Interviewer: What is the target, and where does the binder sit?

Designer: It is an SRPBCC family protein from Flavobacteriaceae. The site spans helices, strands and loops, mixing hydrophobic side chains with polar and charged ones. All structures and outcomes here are computed, and none has been tested experimentally.

Interviewer: The target sequence is: MKYSTEIIINLPRMEFIEKLDSLENMKHWQRGLVNYELLSGTLGQEGARMSLNYKLGKREMFLIETIIKRNFPDEFHATYDAKGVHNIQKNYFKEVDEHTTKWVSESEFQFSGLMMKIMGFLMPDAFKKQSRKYAEDFKAFAENGISVRNNKKIN

The starting minibinder, 76 residues long, is: MSPEERLREAARRLLGIRRRLDELADMGGEFAAEDVVQIGEDFQRIYDRYLSPLKPPFDLEAFIIAVFFVLLHSPR

The predicted pose of the binder on its target:
């Protein structure tokens, strides 16, 4: 399952990157995120592995982020793993002008075994909808300080 | 029930699951986690009744994780 999303962020490219690269900011545009923890490597560097812990009602879940490429200001790539799910996320940042950045997000989902066919049949549109939604959540946070955490506004 | 009727019933139920998941995707993360669990349990019943005799066992936990991953994961 492979898809691409482009979004315009009304921030200078370096300011956009500083907000995207901030681990403390993630809770403001990643719904349900409650904690993160370095597992191995050097925090924020290529090869680093980090646990992302989510709480959704009574359920707790975690993902493992692995940084594959850190080449700011041009690109940042990572993978995300949970039981039977692998996501490859590639990010490219284009300076449109001194006040505006284009964020190109390329994502691929891989599911183990029969789950690939099940997800492809049951959720054919959800991947692109979610890709657009989280890009818009980040945009709202980065431009206007609007946080997804308990409808709390962050400035 | 004839083989054709069984297949039509399975297809109808699967399309119902698809619509429920699409509705959750449209909620932009405002859905209840319990709705995902219920959809997973309902799909497991469909899988066990119509699909399982010739297929691997269904892993409900893996399904729930996959749906949460798709609907909530916001990669950087």
């Amino acid at each position: 399952m492979k898809y691409s999303t482009e979004i315009i962020i009304n921030l200078p490219r370096m300011e956009f990157i500083e907000k995207l690269d901030s681990l403390e900011n993630m809770k403001h545009w990643q719904r349900g995120l409650v904690n993160y923890e370095l597992l191995s490597g050097t925090l924020g560097q290529e090869g680093a592995r980090m646990s992302l812990n989510y709480k959704l009602g009574k359920r707790e879940m975690f993902l493992i982020e692995t940084i594959i490429k850190r080449n700011f200001p041009d690109e940042f790539h990572a993978t995300y793993d949970a039981k039977g799910v692998h996501n490859i996320q590639k990010n490219y940042f284009k300076e449109v002008d001194e006040h505006t950045t284009k964020w190109v997000s390329e994502s691929e989902f891989q599911f183990s075994g029969l789950m690939m066919k099940i997800m492809g049949f049951l959720m054919p549109d959800a991947f692109k909808k979610q890709s657009r939604k989280y890009a818009e959540d980040f945009k709202a946070f980065a431009e206007n300080g609007i946080s997804v955490r308990n409808n709390k506004k962050i400035n | 029930m004839s083989p054709e009727e069984r297949l039509r019933e399975a297809a109808r139920r699967l399309l119902g699951i698809r619509r429920r998941l699409d509705e959750l995707a449209d909620m932009g993360g405002e859905f209840a986690a319990e709705d995902v669990v219920q959809i997973g349990e309902d799909f497991q019943r469909i899988y066990d009744r119509y699909l399982s005799p010739l297929k691997p066992p269904f892993d409900l936990e893996a399904f729930i994780i996959a749906v949460f991953f798709v609907l909530l994961h916001s990669p950087r």

What does p.Leu71Tyr do in the binder's third helix?

Designer: It is predicted to weaken binding, so the start remains the reference, meaning the best design so far. Leucine touches target Met123 and makes a backbone hydrogen bond to target Gln130. Tyrosine reaches target Ala126 but loses that bond, and binder Val67 and Val70 lose contacts, suggesting crowding.

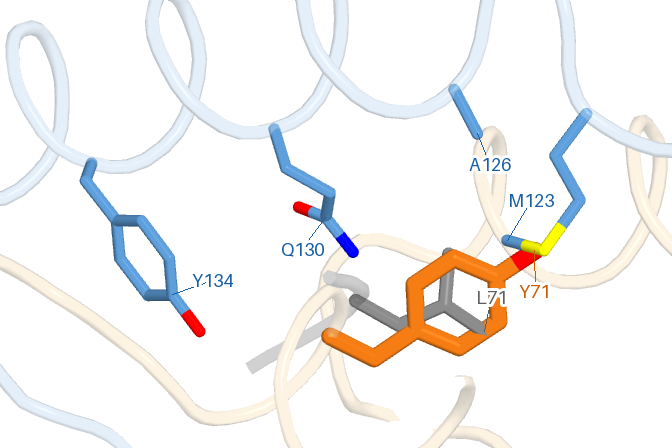
The change p.Leu71Tyr near target Met123, Ala126 and Gln130, with the old side chain gray, the new one orange and target residues blue. Only one of the repeated predictions is pictured each time, with dashes for its possible hydrogen bonds; the discussion ignores those that don't recur across predictions.

Interviewer: What about p.Lys55Phe, in a binder loop?

Designer: Computed binding goes up, and this becomes the reference. Lysine only grazes target Leu114, whereas phenylalanine rests against it, probably a better match for that hydrophobic side chain.

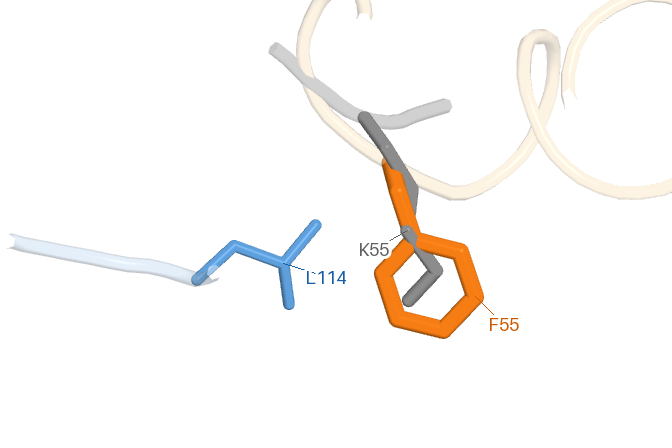
The change p.Lys55Phe beside target Leu114.

Interviewer: And p.Gly28Trp, in another loop?

Designer: Predicted binding is about the same, so the reference stays. The backbone hydrogen bond to target Arg31 persists, and tryptophan adds contacts with target Lys129, Gln130 and Lys133. Losses elsewhere may offset them.

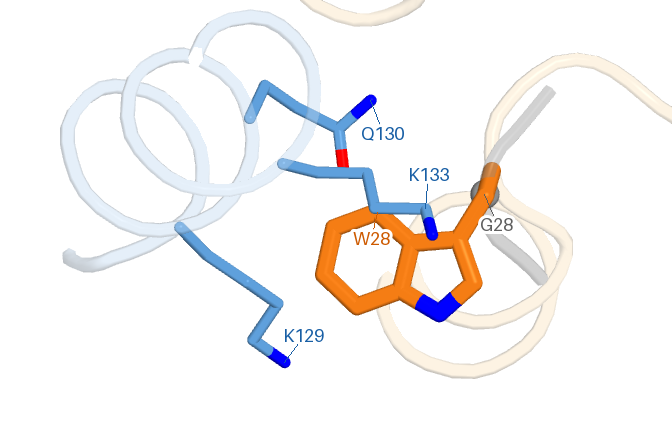
The change p.Gly28Trp with target Lys129, Gln130 and Lys133.

Interviewer: How does the step p.Phe43Tyr + p.Phe55Gln fare?

Designer: Computed binding goes down, and neither change is kept. In the second helix, tyrosine touches target Ile118 and Leu122 as phenylalanine does. Glutamine largely lets go of target Leu114, and binder Tyr47 loses it too. That is a plausible cause, though neither change is isolated.

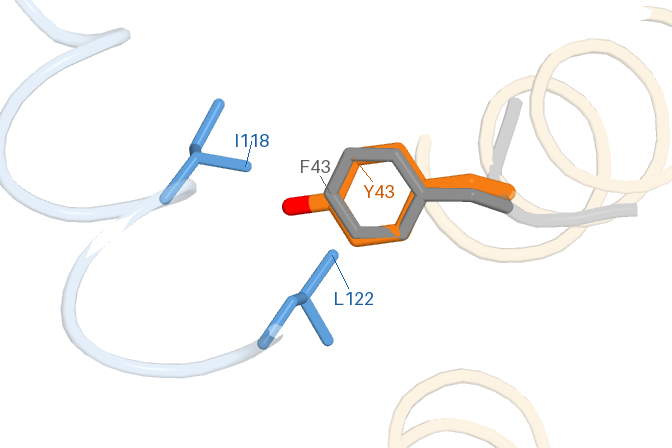
The change p.Phe43Tyr against target Ile118 and Leu122.

Interviewer: What happens with p.Leu72Arg, in the third helix?

Designer: It is predicted to weaken binding, so leucine stays. Both residues touch target Leu56, but a charged group probably suits that neighbour less. Binder His73 also loses its backbone hydrogen bond to target Gln130.

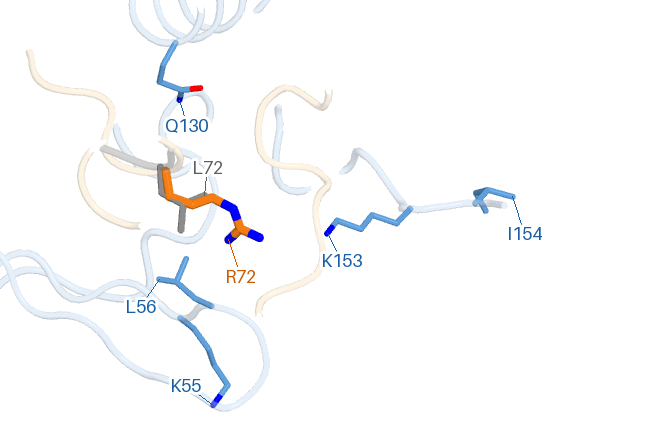
The change p.Leu72Arg near target Lys55, Leu56 and Gln130.

Interviewer: And p.Ser74Pro, in the binder's tail?

Designer: This is predicted to strengthen binding and joins the reference. Serine touches target Gln30 and Tyr134, with a backbone hydrogen bond to the former. Proline instead nestles against target Tyr80, Asn87 and Phe109. Its ring may suit those aromatic surfaces while restricting the tail's backbone.

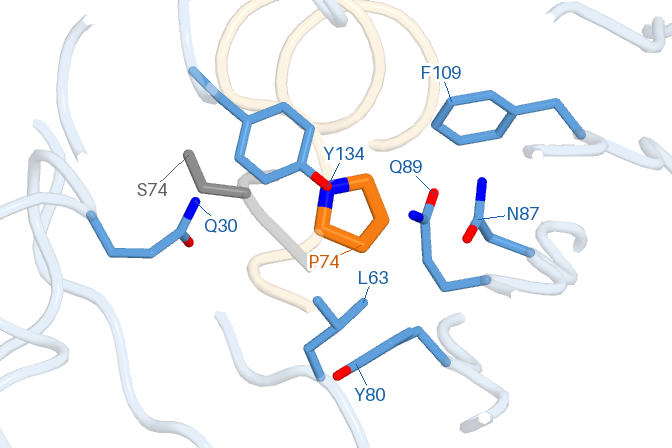
The change p.Ser74Pro among target Gln30, Tyr80, Asn87 and Phe109.

Interviewer: What does p.Pro74Trp do there?

Designer: Computed binding goes down, so proline stays. Tryptophan trades proline's partners for target Tyr54, Leu56, Met61 and Leu63, and hydrogen bonds with target Gln30 and Arg31. Binder His73 loses its own backbone bond to that glutamine, suggesting a less favorable tail arrangement.

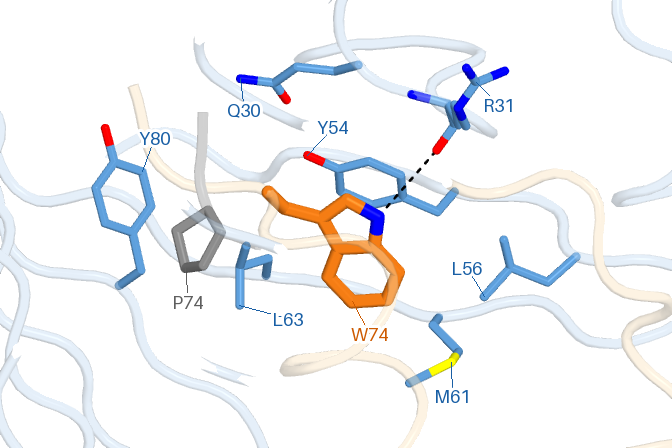
The change p.Pro74Trp among target Tyr54, Leu56, Met61 and Leu63.

Interviewer: How about p.Tyr47Leu + p.Val70Ile, in the second and third helices?

Designer: Computed binding hardly moves, and neither is adopted. Binder residue 47 loses its contact with target Leu114. Isoleucine keeps valine's hydrophobic partners and adds target Phe111 and Met119. The effects may cancel, or both may be small.

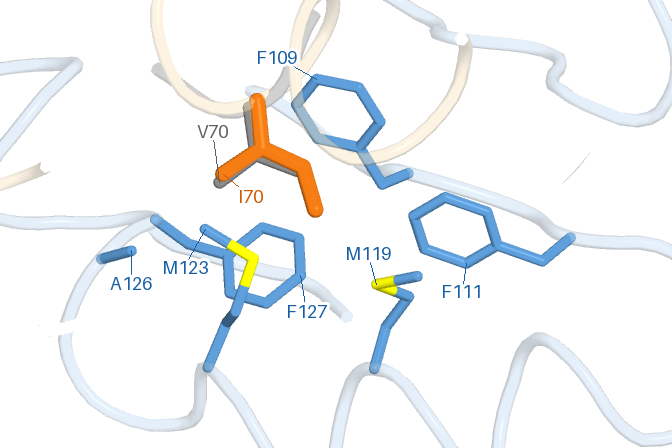
The change p.Val70Ile among target Phe109, Phe111, Met119 and Met123.

Interviewer: What comes of p.Phe63Ile + p.Arg76Asp?

Designer: Computed binding goes down sharply, and the pair is dropped. In the reference, Phe63 on the binder's third helix meets target Met115, Ile118, Met119 and Leu122, while the terminal Arg76 forms salt bridges with target Asp21 and Glu65. The variant cannot be placed reliably, so its contacts are unknown. Charge repulsion and lost aromatic packing are both plausible.

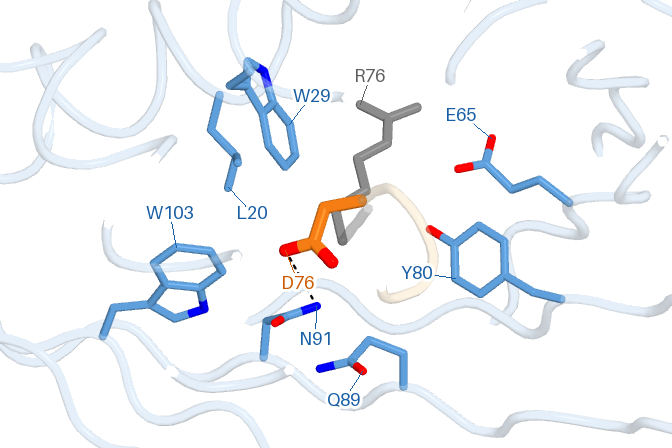
The change p.Arg76Asp with target Leu20, Glu65 and Tyr80.

Interviewer: And p.Leu71His + p.His73Ser, where helix meets tail?

Designer: Together they are predicted to weaken binding greatly, so the reference stands. Binder residue 71 loses target Met123. His73 hydrogen bonds to target Tyr3 and lies against target Gln130, Ser131 and Tyr134, whereas serine merely brushes the last. Either loss could matter.

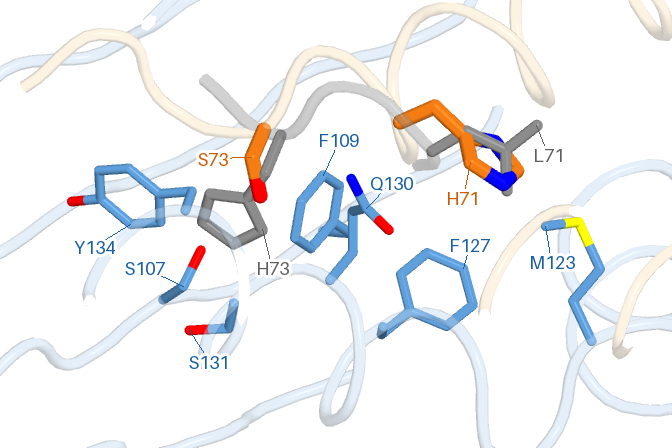
The changes p.Leu71His + p.His73Ser near target Met123, Gln130, Ser131 and Tyr134.

Interviewer: What about p.Pro74Leu?

Designer: Computed binding goes down, and proline is retained. Leucine contacts target Tyr54 and Leu63 in place of proline's partners and, like tryptophan, takes over binder His73's backbone bond to target Gln30. Hydrophobicity alone seems insufficient here.

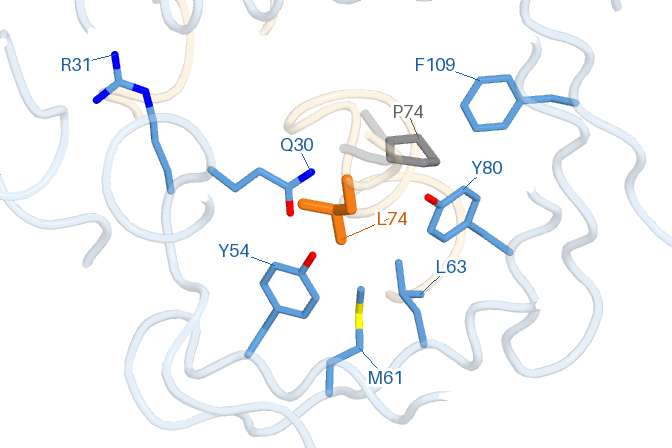
The change p.Pro74Leu among target Gln30, Tyr54, Leu63 and Tyr80.

Interviewer: How does p.Ala66Val + p.Arg76Ala compare?

Designer: This step is predicted to weaken binding and is set aside. Valine, in the third helix, adds contacts with target Gly84 and Val85. Alanine at the terminus still touches target Leu20 but cannot form arginine's salt bridges, which may outweigh any added packing.

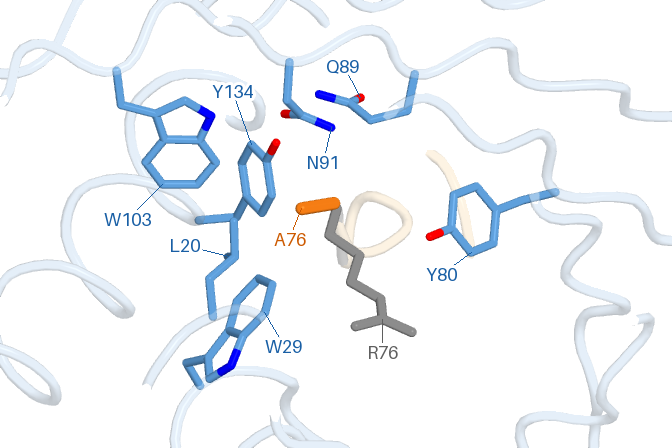
The change p.Arg76Ala near target Leu20, Trp29 and Tyr80.

Interviewer: And p.Leu14Ala + p.Phe43Thr, in the first and second helices?

Designer: Computed binding goes up, and both enter the reference. Alanine keeps target Phe121 but loses Leu122. Threonine gives up target Ile118 and only skims Leu122, while binder Phe58 now reaches that isoleucine. These mostly reduced contacts do not explain the gain, and neither change can be credited alone.

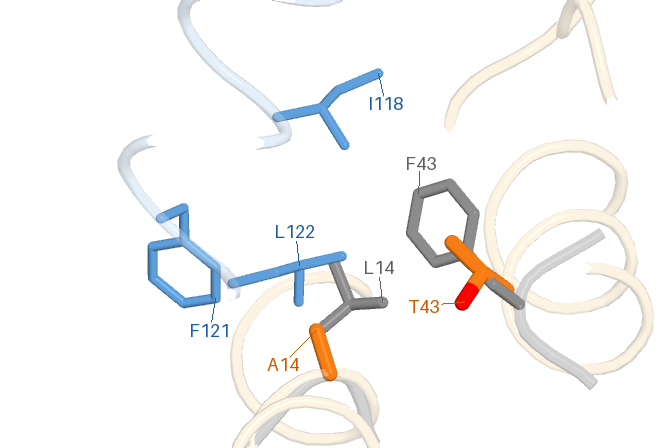
The changes p.Leu14Ala + p.Phe43Thr beside target Ile118, Phe121 and Leu122.

Interviewer: What does p.Pro74Ser do in this background?

Designer: Restoring serine is predicted to weaken binding, so proline remains. Serine returns to target Gln30 and Tyr134, abandoning Tyr80, Asn87 and Phe109, and binder His73 loses its hydrogen bond to target Tyr3. This fits the idea that proline organizes the tail.

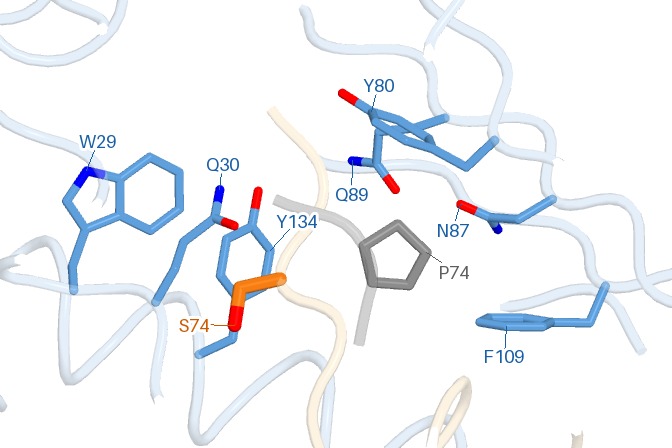
The change p.Pro74Ser among target Gln30, Tyr80, Asn87 and Tyr134.

Interviewer: What about p.Glu30Gly + p.Phe68Arg?

Designer: Computed binding goes down, and neither carries forward. Glycine, in a loop, loses glutamate's contact with target Lys153. In the third helix, phenylalanine lies against target Leu56, Arg59 and Met61. Arginine loses the leucine and puts positive charge near target Arg59, so repulsion may contribute.

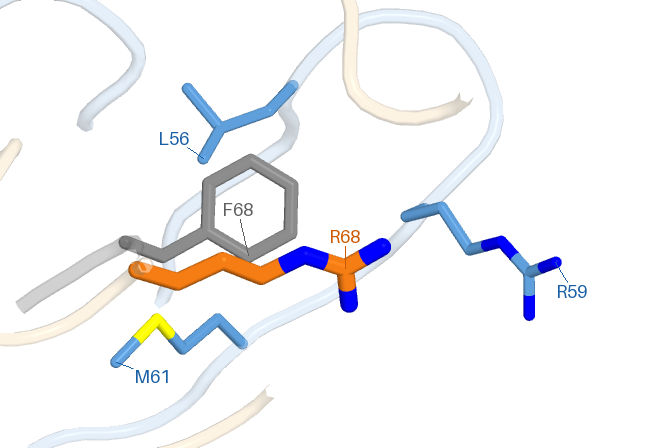
The change p.Phe68Arg beside target Leu56, Arg59 and Met61.

Interviewer: How does p.Glu34Gln + p.Arg76Gln turn out?

Designer: It is predicted to weaken binding substantially and is discarded. Binder Glu34, in the second helix, has only a glancing contact with target Asn155 to lose. Glutamine at the terminus retains target Phe76 but none of arginine's salt bridges or hydrogen bonds. That seems the likelier cause, though the pairing leaves it open.

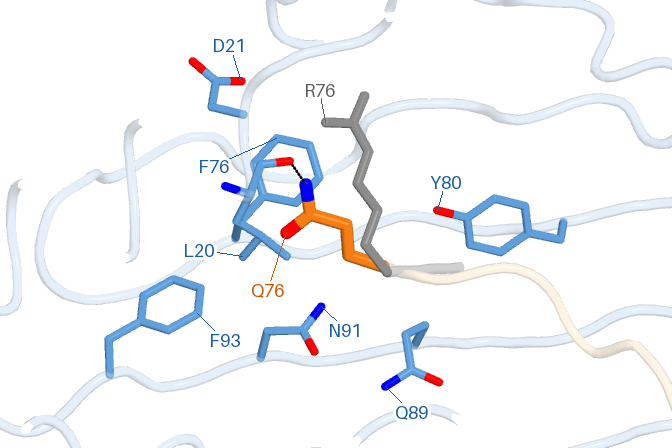
The change p.Arg76Gln near target Leu20, Asp21 and Phe76.

Interviewer: And p.Arg76Asn?

Designer: Computed binding goes down, so arginine stays. Asparagine keeps target Phe76 and the backbone hydrogen bond to target Tyr80, but loses the salt bridges to target Asp21 and Glu65. This isolated change suggests that arginine's charge and reach matter.

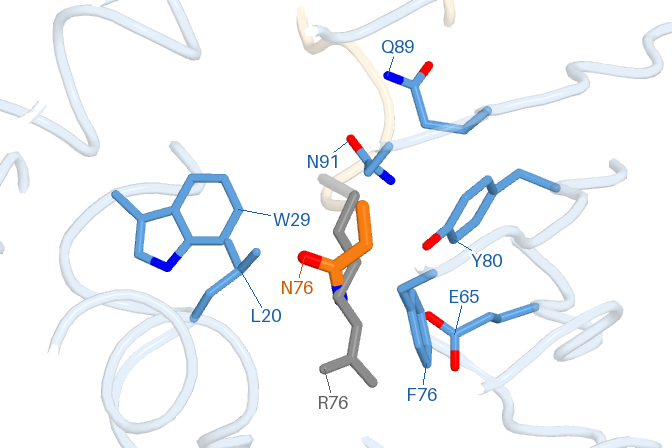
The change p.Arg76Asn near target Glu65, Phe76 and Tyr80.

Interviewer: Which design is best overall?

Designer: The one carrying p.Leu14Ala + p.Phe43Thr + p.Lys55Phe + p.Ser74Pro. Its predicted binding is far stronger than the start's, and its interface is modelled with confidence.

Its sequence is: MSPEERLREAARRALGIRRRLDELADMGGEFAAEDVVQIGEDTQRIYDRYLSPLFPPFDLEAFIIAVFFVLLHPPR

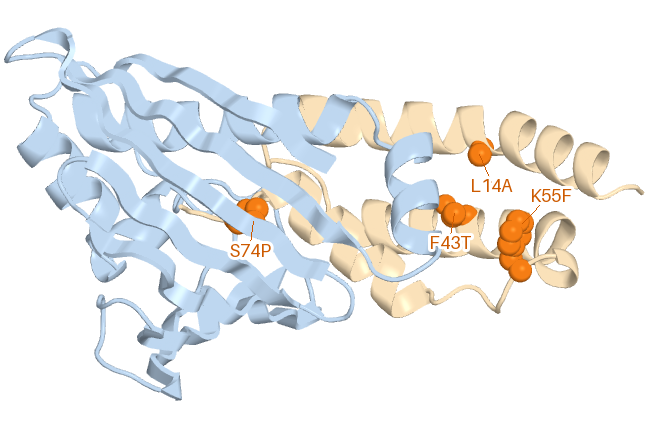
The whole final complex, with the target pale blue, the binder pale orange and side chains that differ from the start as orange spheres.

Interviewer: What does this target want from a binder?

Designer: The predictions favor a largely hydrophobic third helix followed by a closely fitted tail. Binder Phe63, Val67, Val70 and Leu71 cover the target surface around Met119 and Met123, while binder Phe68 and Leu72 meet target Leu56. Phenylalanine at binder position 55 suits target Leu114.

In the tail, they favor proline at 74 over serine, leucine or tryptophan, and arginine at 76 to reach target Asp21 and Glu65. Keeping binder His73 also looks preferable, as do small residues at 14 and 43, though that evidence comes from paired changes.

They disfavor tyrosine at binder position 71, arginine at 72 and possibly 68, and shorter neutral or acidic residues at 76. Extra contact alone, as with tryptophan at 28, need not improve predicted binding.